The starting design was a 68-residue minibinder with three helices. In the modelled complex, its second helix lay along the target, an antitoxin SocA-like Panacea domain-containing protein from Cyanophyceae. All structures and outcomes described here were computed, and none was confirmed by experiment.

Target sequence: MAITTSSAITDYFIWLANETGSLLSNLKLQKLVYYAQAWYLALHDQPLFDEDFEAWVHGPVIPALYQEYKKFGWKPVLKDVESPNFSDQVHEFLAELSEVYFGCDAFELEQMTHREDPWIEARGNIPQDAPSNAIISKEAMKEYYQKRAEAEED

Starting binder: QSYADLFSYRRLLARARREYGPAVGADSAAGQRLLRHIAYPMFREIMQKVVAKDLGLDDEEREAYFAQ

This is the structural model for those sequences.
Amino acid sequence: MAITTSSAITDYFIWLANETGSLLSNLKLQKLVYYAQAWYLALHDQPLFDEDFEAWVHGPVIPALYQEYKKFGWKPVLKDVESPNFSDQVHEFLAELSEVYFGCDAFELEQMTHREDPWIEARGNIPQDAPSNAIISKEAMKEYYQKRAEAEED
Amino acid sequence: QSYADLFSYRRLLARARREYGPAVGADSAAGQRLLRHIAYPMFREIMQKVVAKDLGLDDEEREAYFAQ
């Protein structure tokens, strides 16, 4: 079912940040990992990893990943990592995903997730500023991004 | 009732094969690699258009935004 782990996908983005001299916060990492999973589900009908996102106030978050990088607070994550060993398909996918999302501003990414059905549906009727641990459905992620892609595919 | 032929890599690859297959020798390993190199830019462009709509960018602004 899943072909890697959320930690490996995170290491890829940290590695990319190191290679390009970019700065990544914990929350931006969560969004990049979220978009990687969402588009992989839409593109291949298969999750990259099994871990679920929760619909937090500031967008989708994997709690265990958040806890791992929480020590950096709002500062850039500093970790010396090698690019993980992925299949060519996954490497090619992450390269294309990164060309689109890696340079996006963290605030823009957060606002985008707030407007998208997977996060909204997981939040249900609770106020936008209220805490929630509700699970964001993988099926909702797949269906939403399939529909968004369909609308733009000519 | 038609169940959606929703977006997928297989659909992008089929489109690439339909348009470029004869030219690239799609039945060979080399041809298959070339088709992936055509399909992934199609995927990237789709993602760019999705992001641009979320950011309210027109076509010219989208091109500039992703060119950095």

From the binder's second helix, Phe43, Met47, Val50 and Val51 covered a hydrophobic patch that included target Trp39, Leu43, Phe93, Val100 and Tyr101. Around it, binder Arg11, Arg15, Arg36, Arg44 and Lys53 paired with target glutamates. The binder's N-terminal loop and third helix added flanking contacts.

## Step 1: R15Q/V50F/L55N

R15Q/V50F/L55N ranked far worse than the starting design. Binder Arg15 had paired with target Glu153, Val50 had rested against Trp39 and Arg148, and Leu55 had met Glu108. The variant could not be placed reliably, so crowding by phenylalanine was only one possible cause.

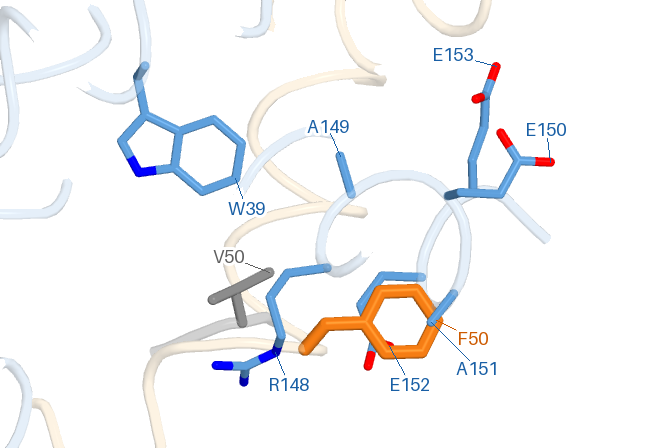
V50F overlaid on the earlier pose, with the old side chain gray, the new one orange and target residues, including Trp39 and Arg148, blue. Each close-up shows one of several predicted models, with close polar atoms joined by dashes; the description keeps to bonds found in a majority of the models.

## Step 2: Y40F/I46V/F66Q

Predicted affinity fell steeply with Y40F/I46V/F66Q. Binder Phe40 and Val46 kept their predecessors' partners, but Gln66 left target Val100. Neighbouring binder Tyr65 exchanged its contacts with Cys104 and Glu108 for a hydrogen bond to the Val100 backbone. A loosened third helix may have contributed.

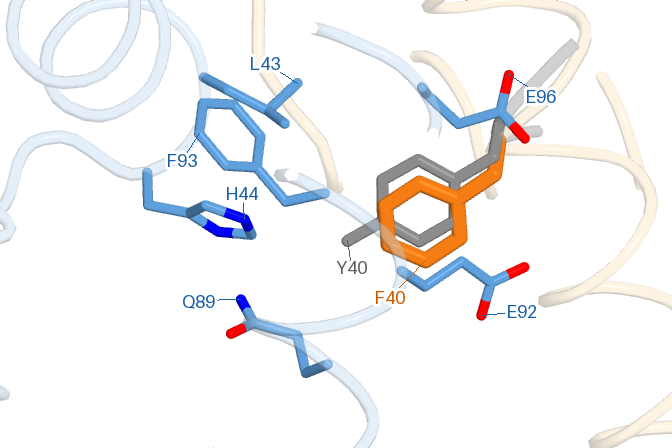
Y40F beside target Glu92, Phe93 and Glu96.

## Step 3: Y65V

Y65V was predicted to weaken binding greatly. In the binder's third helix, the tyrosine had lain against target Cys104 and hydrogen-bonded to Glu108. No dependable pose emerged, but valine's short, nonpolar side chain could not have supplied that bond.

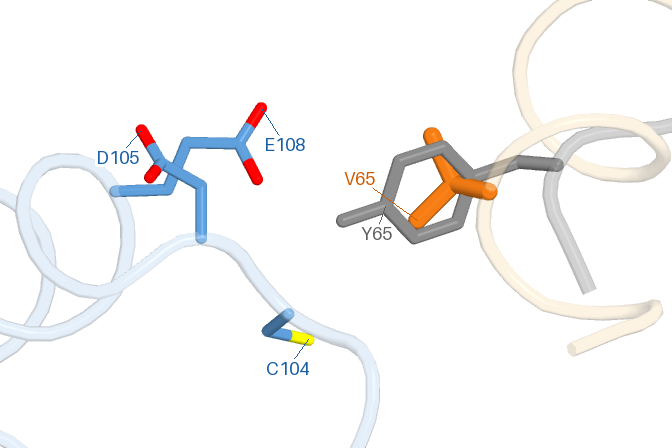
Y65V on the earlier pose, near target Cys104 and Glu108.

## Step 4: Y65P

Y65P ranked worse. Proline made no lasting contact with the target, and binder Phe66 also came away from Val100. Lacking a backbone amide hydrogen, proline may have disturbed the end of the helix.

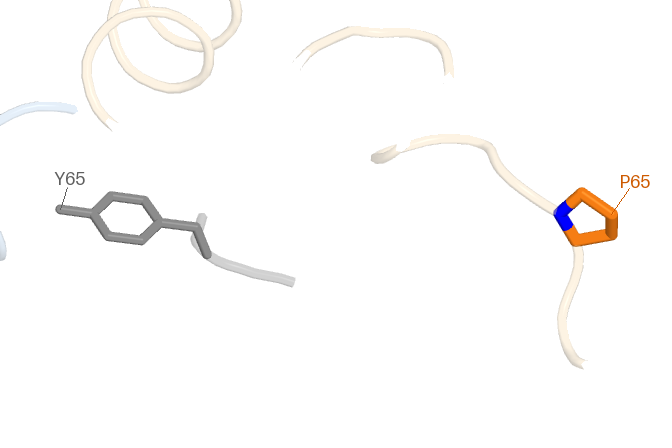
Y65P with the old binder on the new pose and no target residue close enough to show.

## Step 5: L6A/K53Y/D54K

L6A/K53Y/D54K was predicted to be very harmful. Binder Leu6 had touched target Gln146, while Lys53 and Asp54 had formed salt bridges with Glu152 and Arg148. The new pose was uncertain, but removing both pairings and bringing a positive charge toward Arg148 were plausible costs.

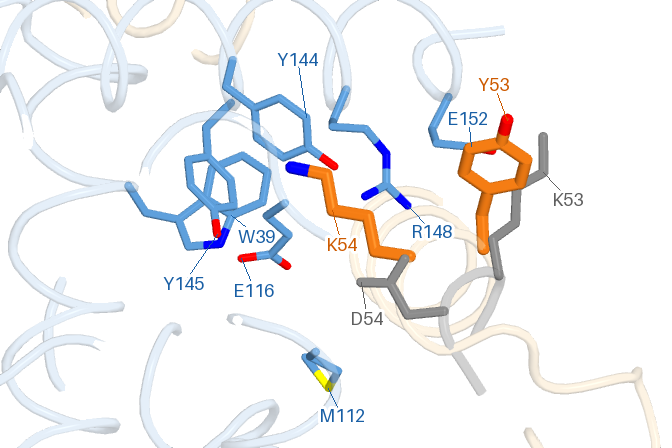
K53Y/D54K on the earlier pose, near target Glu116, Arg148 and Glu152.

## Step 6: F7M/F43W/F66V

With F7M/F43W/F66V, predicted affinity fell. The binder's loop residue Phe7 had nestled among target Ala42, Leu43, Gln146 and Ala149, whereas methionine only grazed Glu150. Binder Trp43 stayed on the hydrophobic patch, but Val66 and Tyr65 lost their partners, suggesting that the damage lay on the flanks.

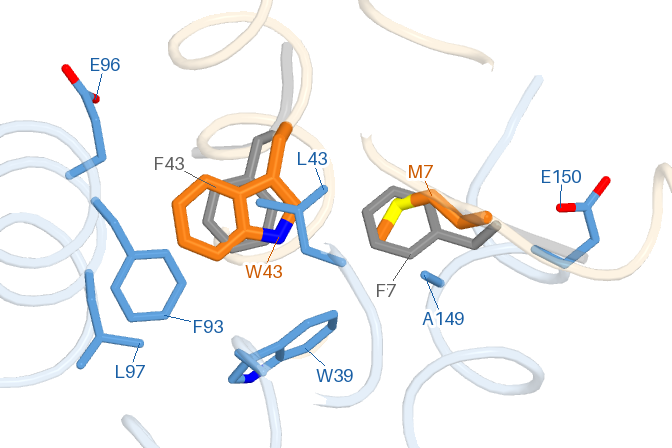
F7M/F43W with target Trp39, Leu43, Phe93 and Glu150.

## Step 7: Y40L

Y40L was predicted to strengthen binding and gave the new working design. Like the tyrosine, this second-helix leucine lay against target Glu92 and Glu96, so its contacts did not explain the gain. Leucine's greater preference for helices may have helped.

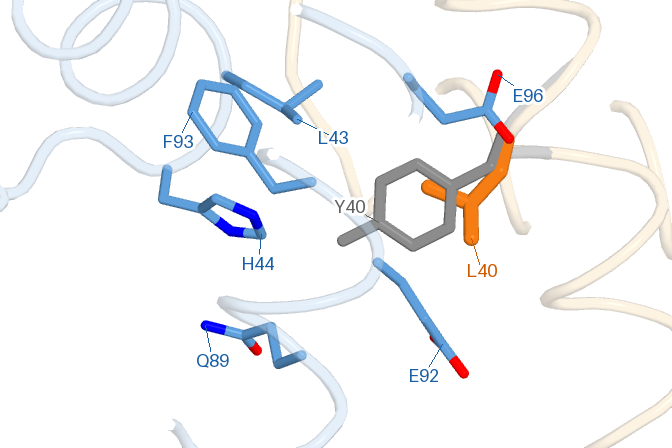
Y40L beside target Glu92 and Glu96.

## Step 8: D54L

D54L ranked far worse than the working design. Near the end of the binder's second helix, aspartate had paired with target Arg148 despite the like charge of nearby Glu116. Leucine could not form that salt bridge, which may have mattered in this sequence, although no reliable pose was available to show it.

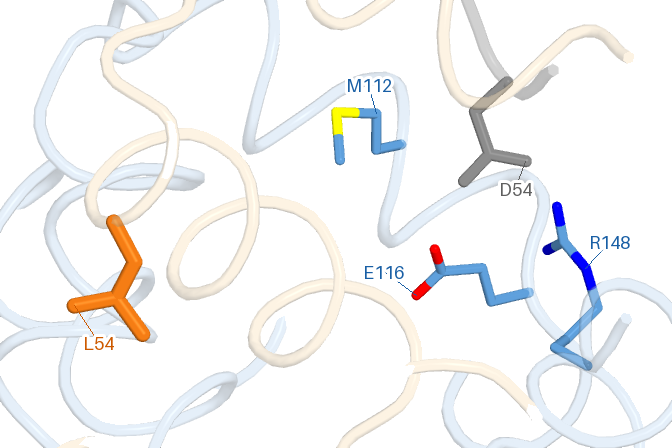
D54L on the earlier pose, near target Met112, Glu116 and Arg148.

## Step 9: I46V

Predicted affinity fell sharply with I46V. Binder Ile46 had fitted against target Ala149 and Glu153, and trimming one carbon left the complex poorly defined. Looser packing was a possible cause, though the contacts did not account for so large an effect.

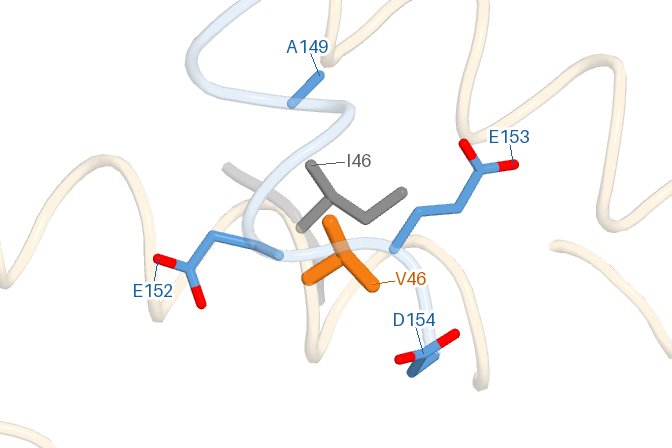
I46V on the earlier pose, near target Ala149 and Glu153.

## Step 10: Y9E/L12Q/R15Y

Y9E/L12Q/R15Y was predicted to weaken binding severely. Binder Tyr9 had leaned on target Leu43 and His44, sharing a backbone hydrogen bond with Leu43, while Leu12 and Arg15 had made only glancing contacts. None of the replacements engaged the target, and binder Phe7 lost Ala42 and Gln146, as though the first helix had lifted away.

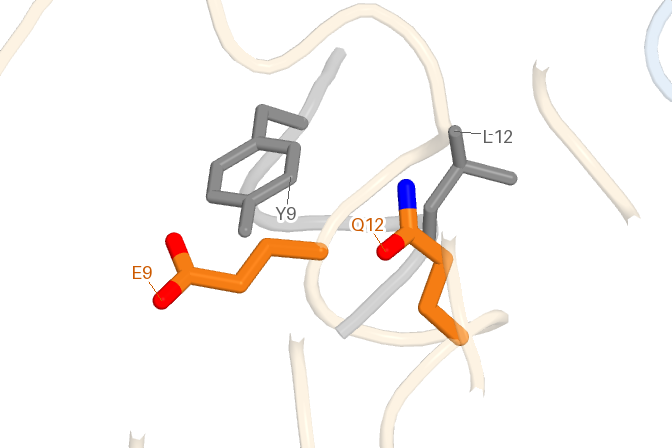
Y9E/L12Q with the old binder on the new pose and no target residue within drawing range.

## Step 11: R11W/M47W/K53Y

R11W/M47W/K53Y ranked far worse. Binder Met47 had been surrounded by target Trp39, Glu96, Leu97, Val100 and Tyr101, where a rigid indole may not have fitted. The other substitutions removed charges that had paired with target Glu150, Glu152 and Glu153. These effects were not separated, and the binder's placement was unresolved.

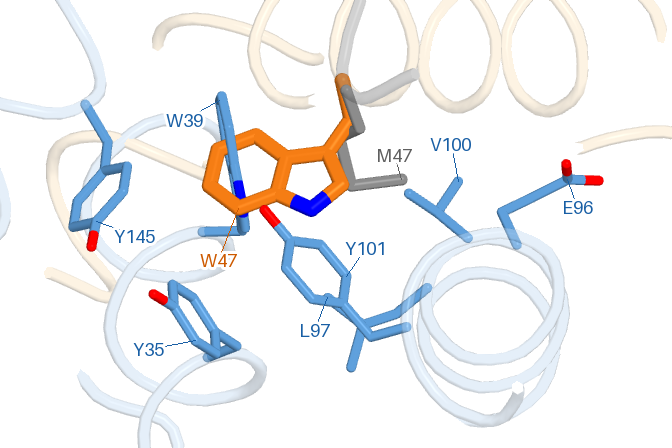
M47W on the earlier pose, among target Trp39, Leu97, Val100 and Tyr101.

## Step 12: D54E

D54E was predicted to be strongly harmful. Glutamate kept the binder's negative charge but carried it one methylene farther out, perhaps spoiling the pairing with target Arg148 or approaching Glu116. The pose was too uncertain to tell.

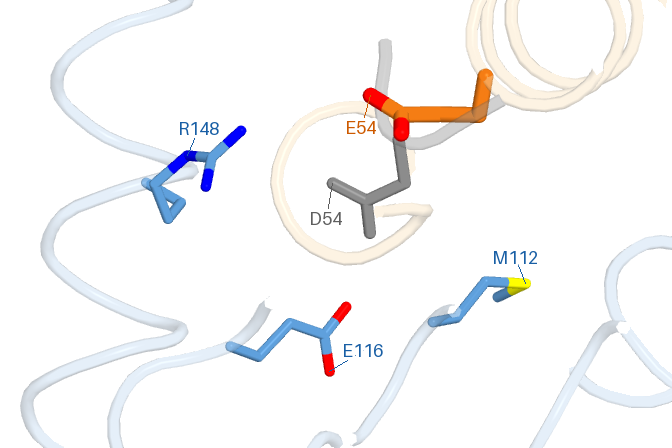
D54E with target Met112, Glu116 and Arg148.

## Step 13: K49R

Predicted affinity fell a long way with K49R. Binder Lys49 had lain along target Glu152, but arginine found no stable partner, and binder Arg44 stopped packing against Glu96. Since the charge was unchanged, side-chain shape probably mattered.

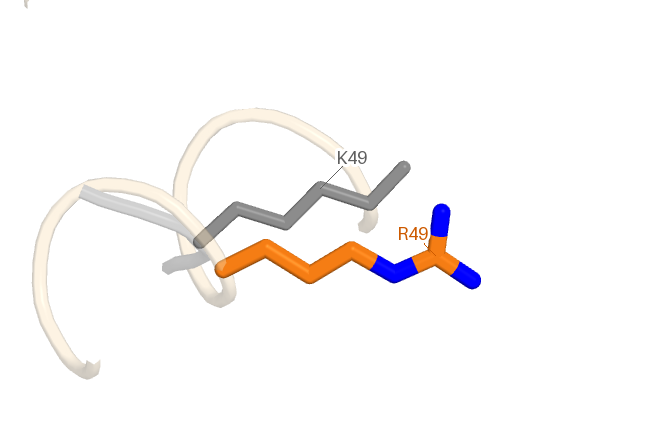
K49R with the old binder on the new pose and no target residue near enough to appear.

## Step 14: F7Y

F7Y ranked worse. The binder's new tyrosine retained target Gln146 and Ala149 but lost Ala42, Leu43 and the backbone hydrogen bond to Gln146. Its hydroxyl may have kept the ring out of this largely nonpolar site.

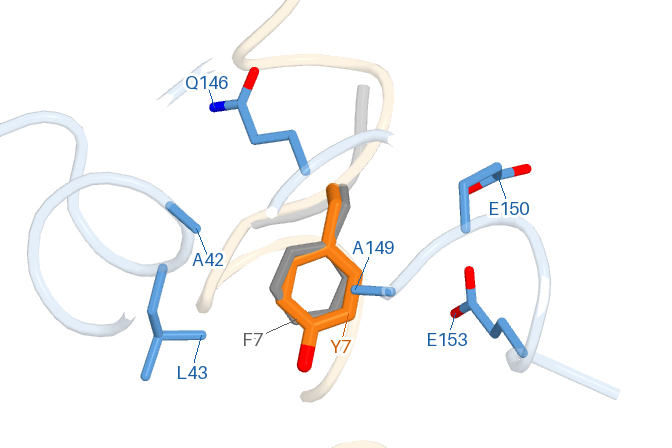
F7Y with target Ala42, Leu43, Gln146 and Ala149.

## Step 15: R15M

R15M was predicted to weaken binding greatly. Binder Arg15 had only brushed target Glu153 in the working design, yet with methionine both that touch and the packing of binder Ile46 against Glu153 disappeared. Longer-range attraction to the target's acidic tail may have been lost too.

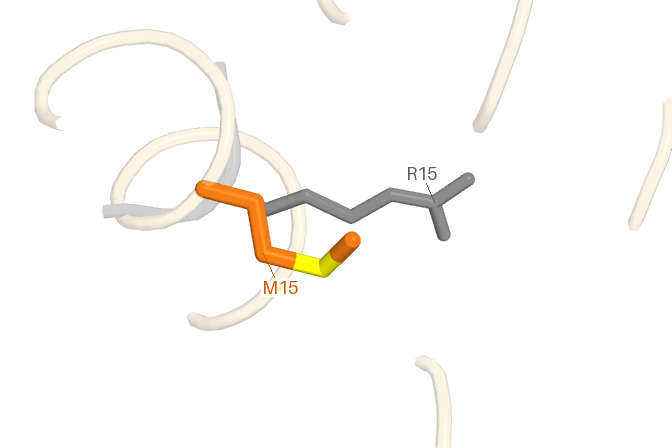
R15M with the old binder on the new pose and no target residue close enough to draw.

## Step 16: L6R/D54L/Y65K

Predicted affinity rose with L6R/D54L/Y65K, and all three substitutions joined Y40L in the working design. Binder Arg6 turned a marginal contact into a salt bridge with target Glu150, which binder Arg11 gave up. Lys65 replaced the tyrosine's hydrogen bond to target Glu108 with a salt bridge. Leu54 lost the pairing with target Arg148 but settled against Met112 and Glu116, keeping its backbone bond to Arg115.

Because D54L alone had ranked far worse, the new charge pairs may have compensated for it or allowed the leucine to pack usefully. No single substitution could be credited.

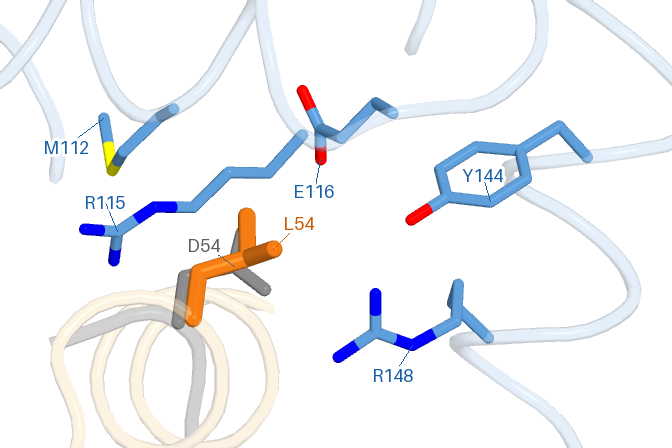
D54L with target Met112, Arg115, Glu116 and Arg148.

## Step 17: L40M/R44G/L54N

L40M/R44G/L54N ranked far worse than the updated working design. Glycine removed the salt bridge from binder Arg44 to target Glu96 and may have destabilized the second helix. The replaced leucines had also supplied packing, against target Glu92 and Met112 among others. No trustworthy pose showed what remained.

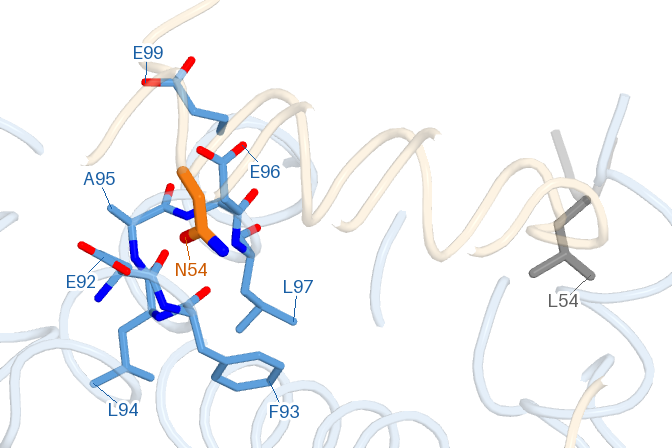
L54N on the earlier pose, in a view including target Glu92, Glu96 and Glu99.

## Step 18: R33Y/R36E/F43H

R33Y/R36E/F43H was predicted to be very harmful. Binder Arg33 had lacked a regular partner, but Arg36 had paired with target Glu92, and Phe43 had covered Trp39, Leu43 and Phe93. Charge reversal and a polar ring on the hydrophobic patch were likely liabilities, though the geometry was undetermined.

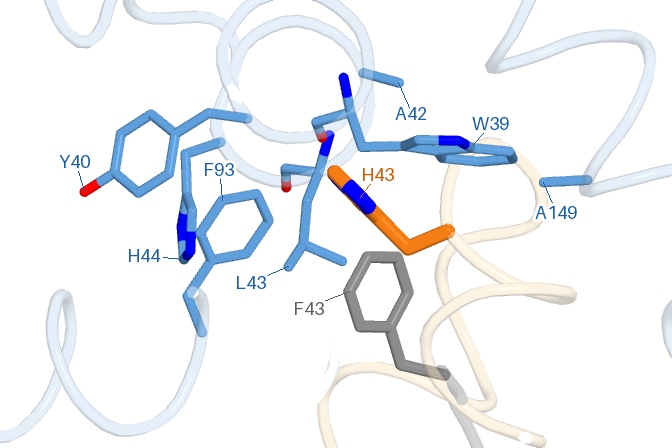
F43H on the earlier pose, near target Trp39, Leu43 and Phe93.

## Step 19: K53S/L54I/K65R

K53S/L54I/K65R ranked about the same and was not carried forward. Binder Ser53 traded the salt bridge with target Glu152 for a hydrogen bond to Arg148, Ile54 added packing against Arg115 and Arg148, and Arg65 kept the pairing with Glu108. Gains and losses apparently balanced.

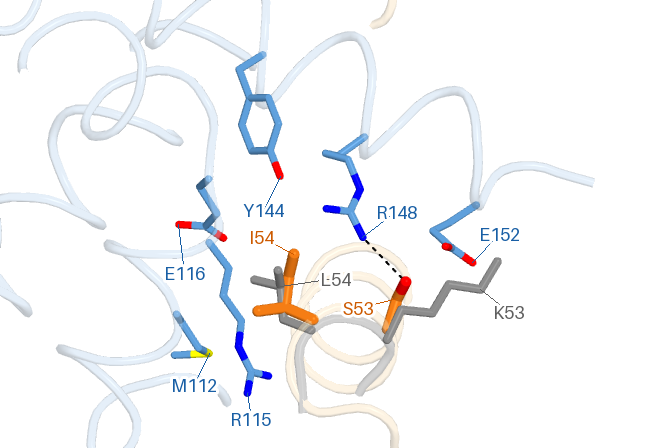
K53S/L54I with target Met112, Arg115, Arg148 and Glu152.

## What the target favored

The best design carried L6R/Y40L/D54L/Y65K and ranked far better than the start, with a confidently predicted interface.

Final binder: QSYADRFSYRRLLARARREYGPAVGADSAAGQRLLRHIALPMFREIMQKVVAKLLGLDDEEREAKFAQ

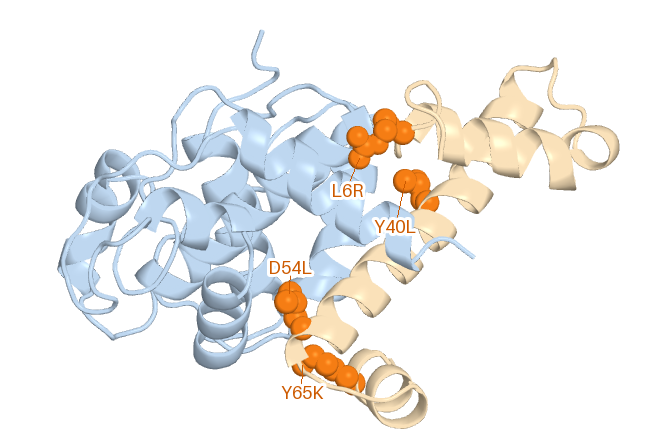
The final complex, with the target pale blue, the binder pale orange and the side chains changed from the start as orange spheres.

The predictions favored a hydrophobic helical face, with binder Phe43, Met47, Val50 and Val51 over the patch around target Trp39. Beside it, single substitutions supported phenylalanine over tyrosine at binder position 7, leucine over tyrosine at 40, isoleucine over valine at 46 and lysine over arginine at 49.

Around that core, the favored design met target glutamates with positive side chains at binder positions 6, 11, 36, 44, 53 and 65, and retained Tyr9, Arg15 and Phe66. Position 65 fared best with a side chain able to bond to target Glu108. Leucine or isoleucine suited binder position 54 only alongside Arg6 and a basic residue at 65.

The predictions disfavored valine or proline at binder position 65, as well as combinations that put bulkier or polar residues in the core or stripped away the flanking aromatics and positive charges. Even conservative substitutions could carry a large predicted cost.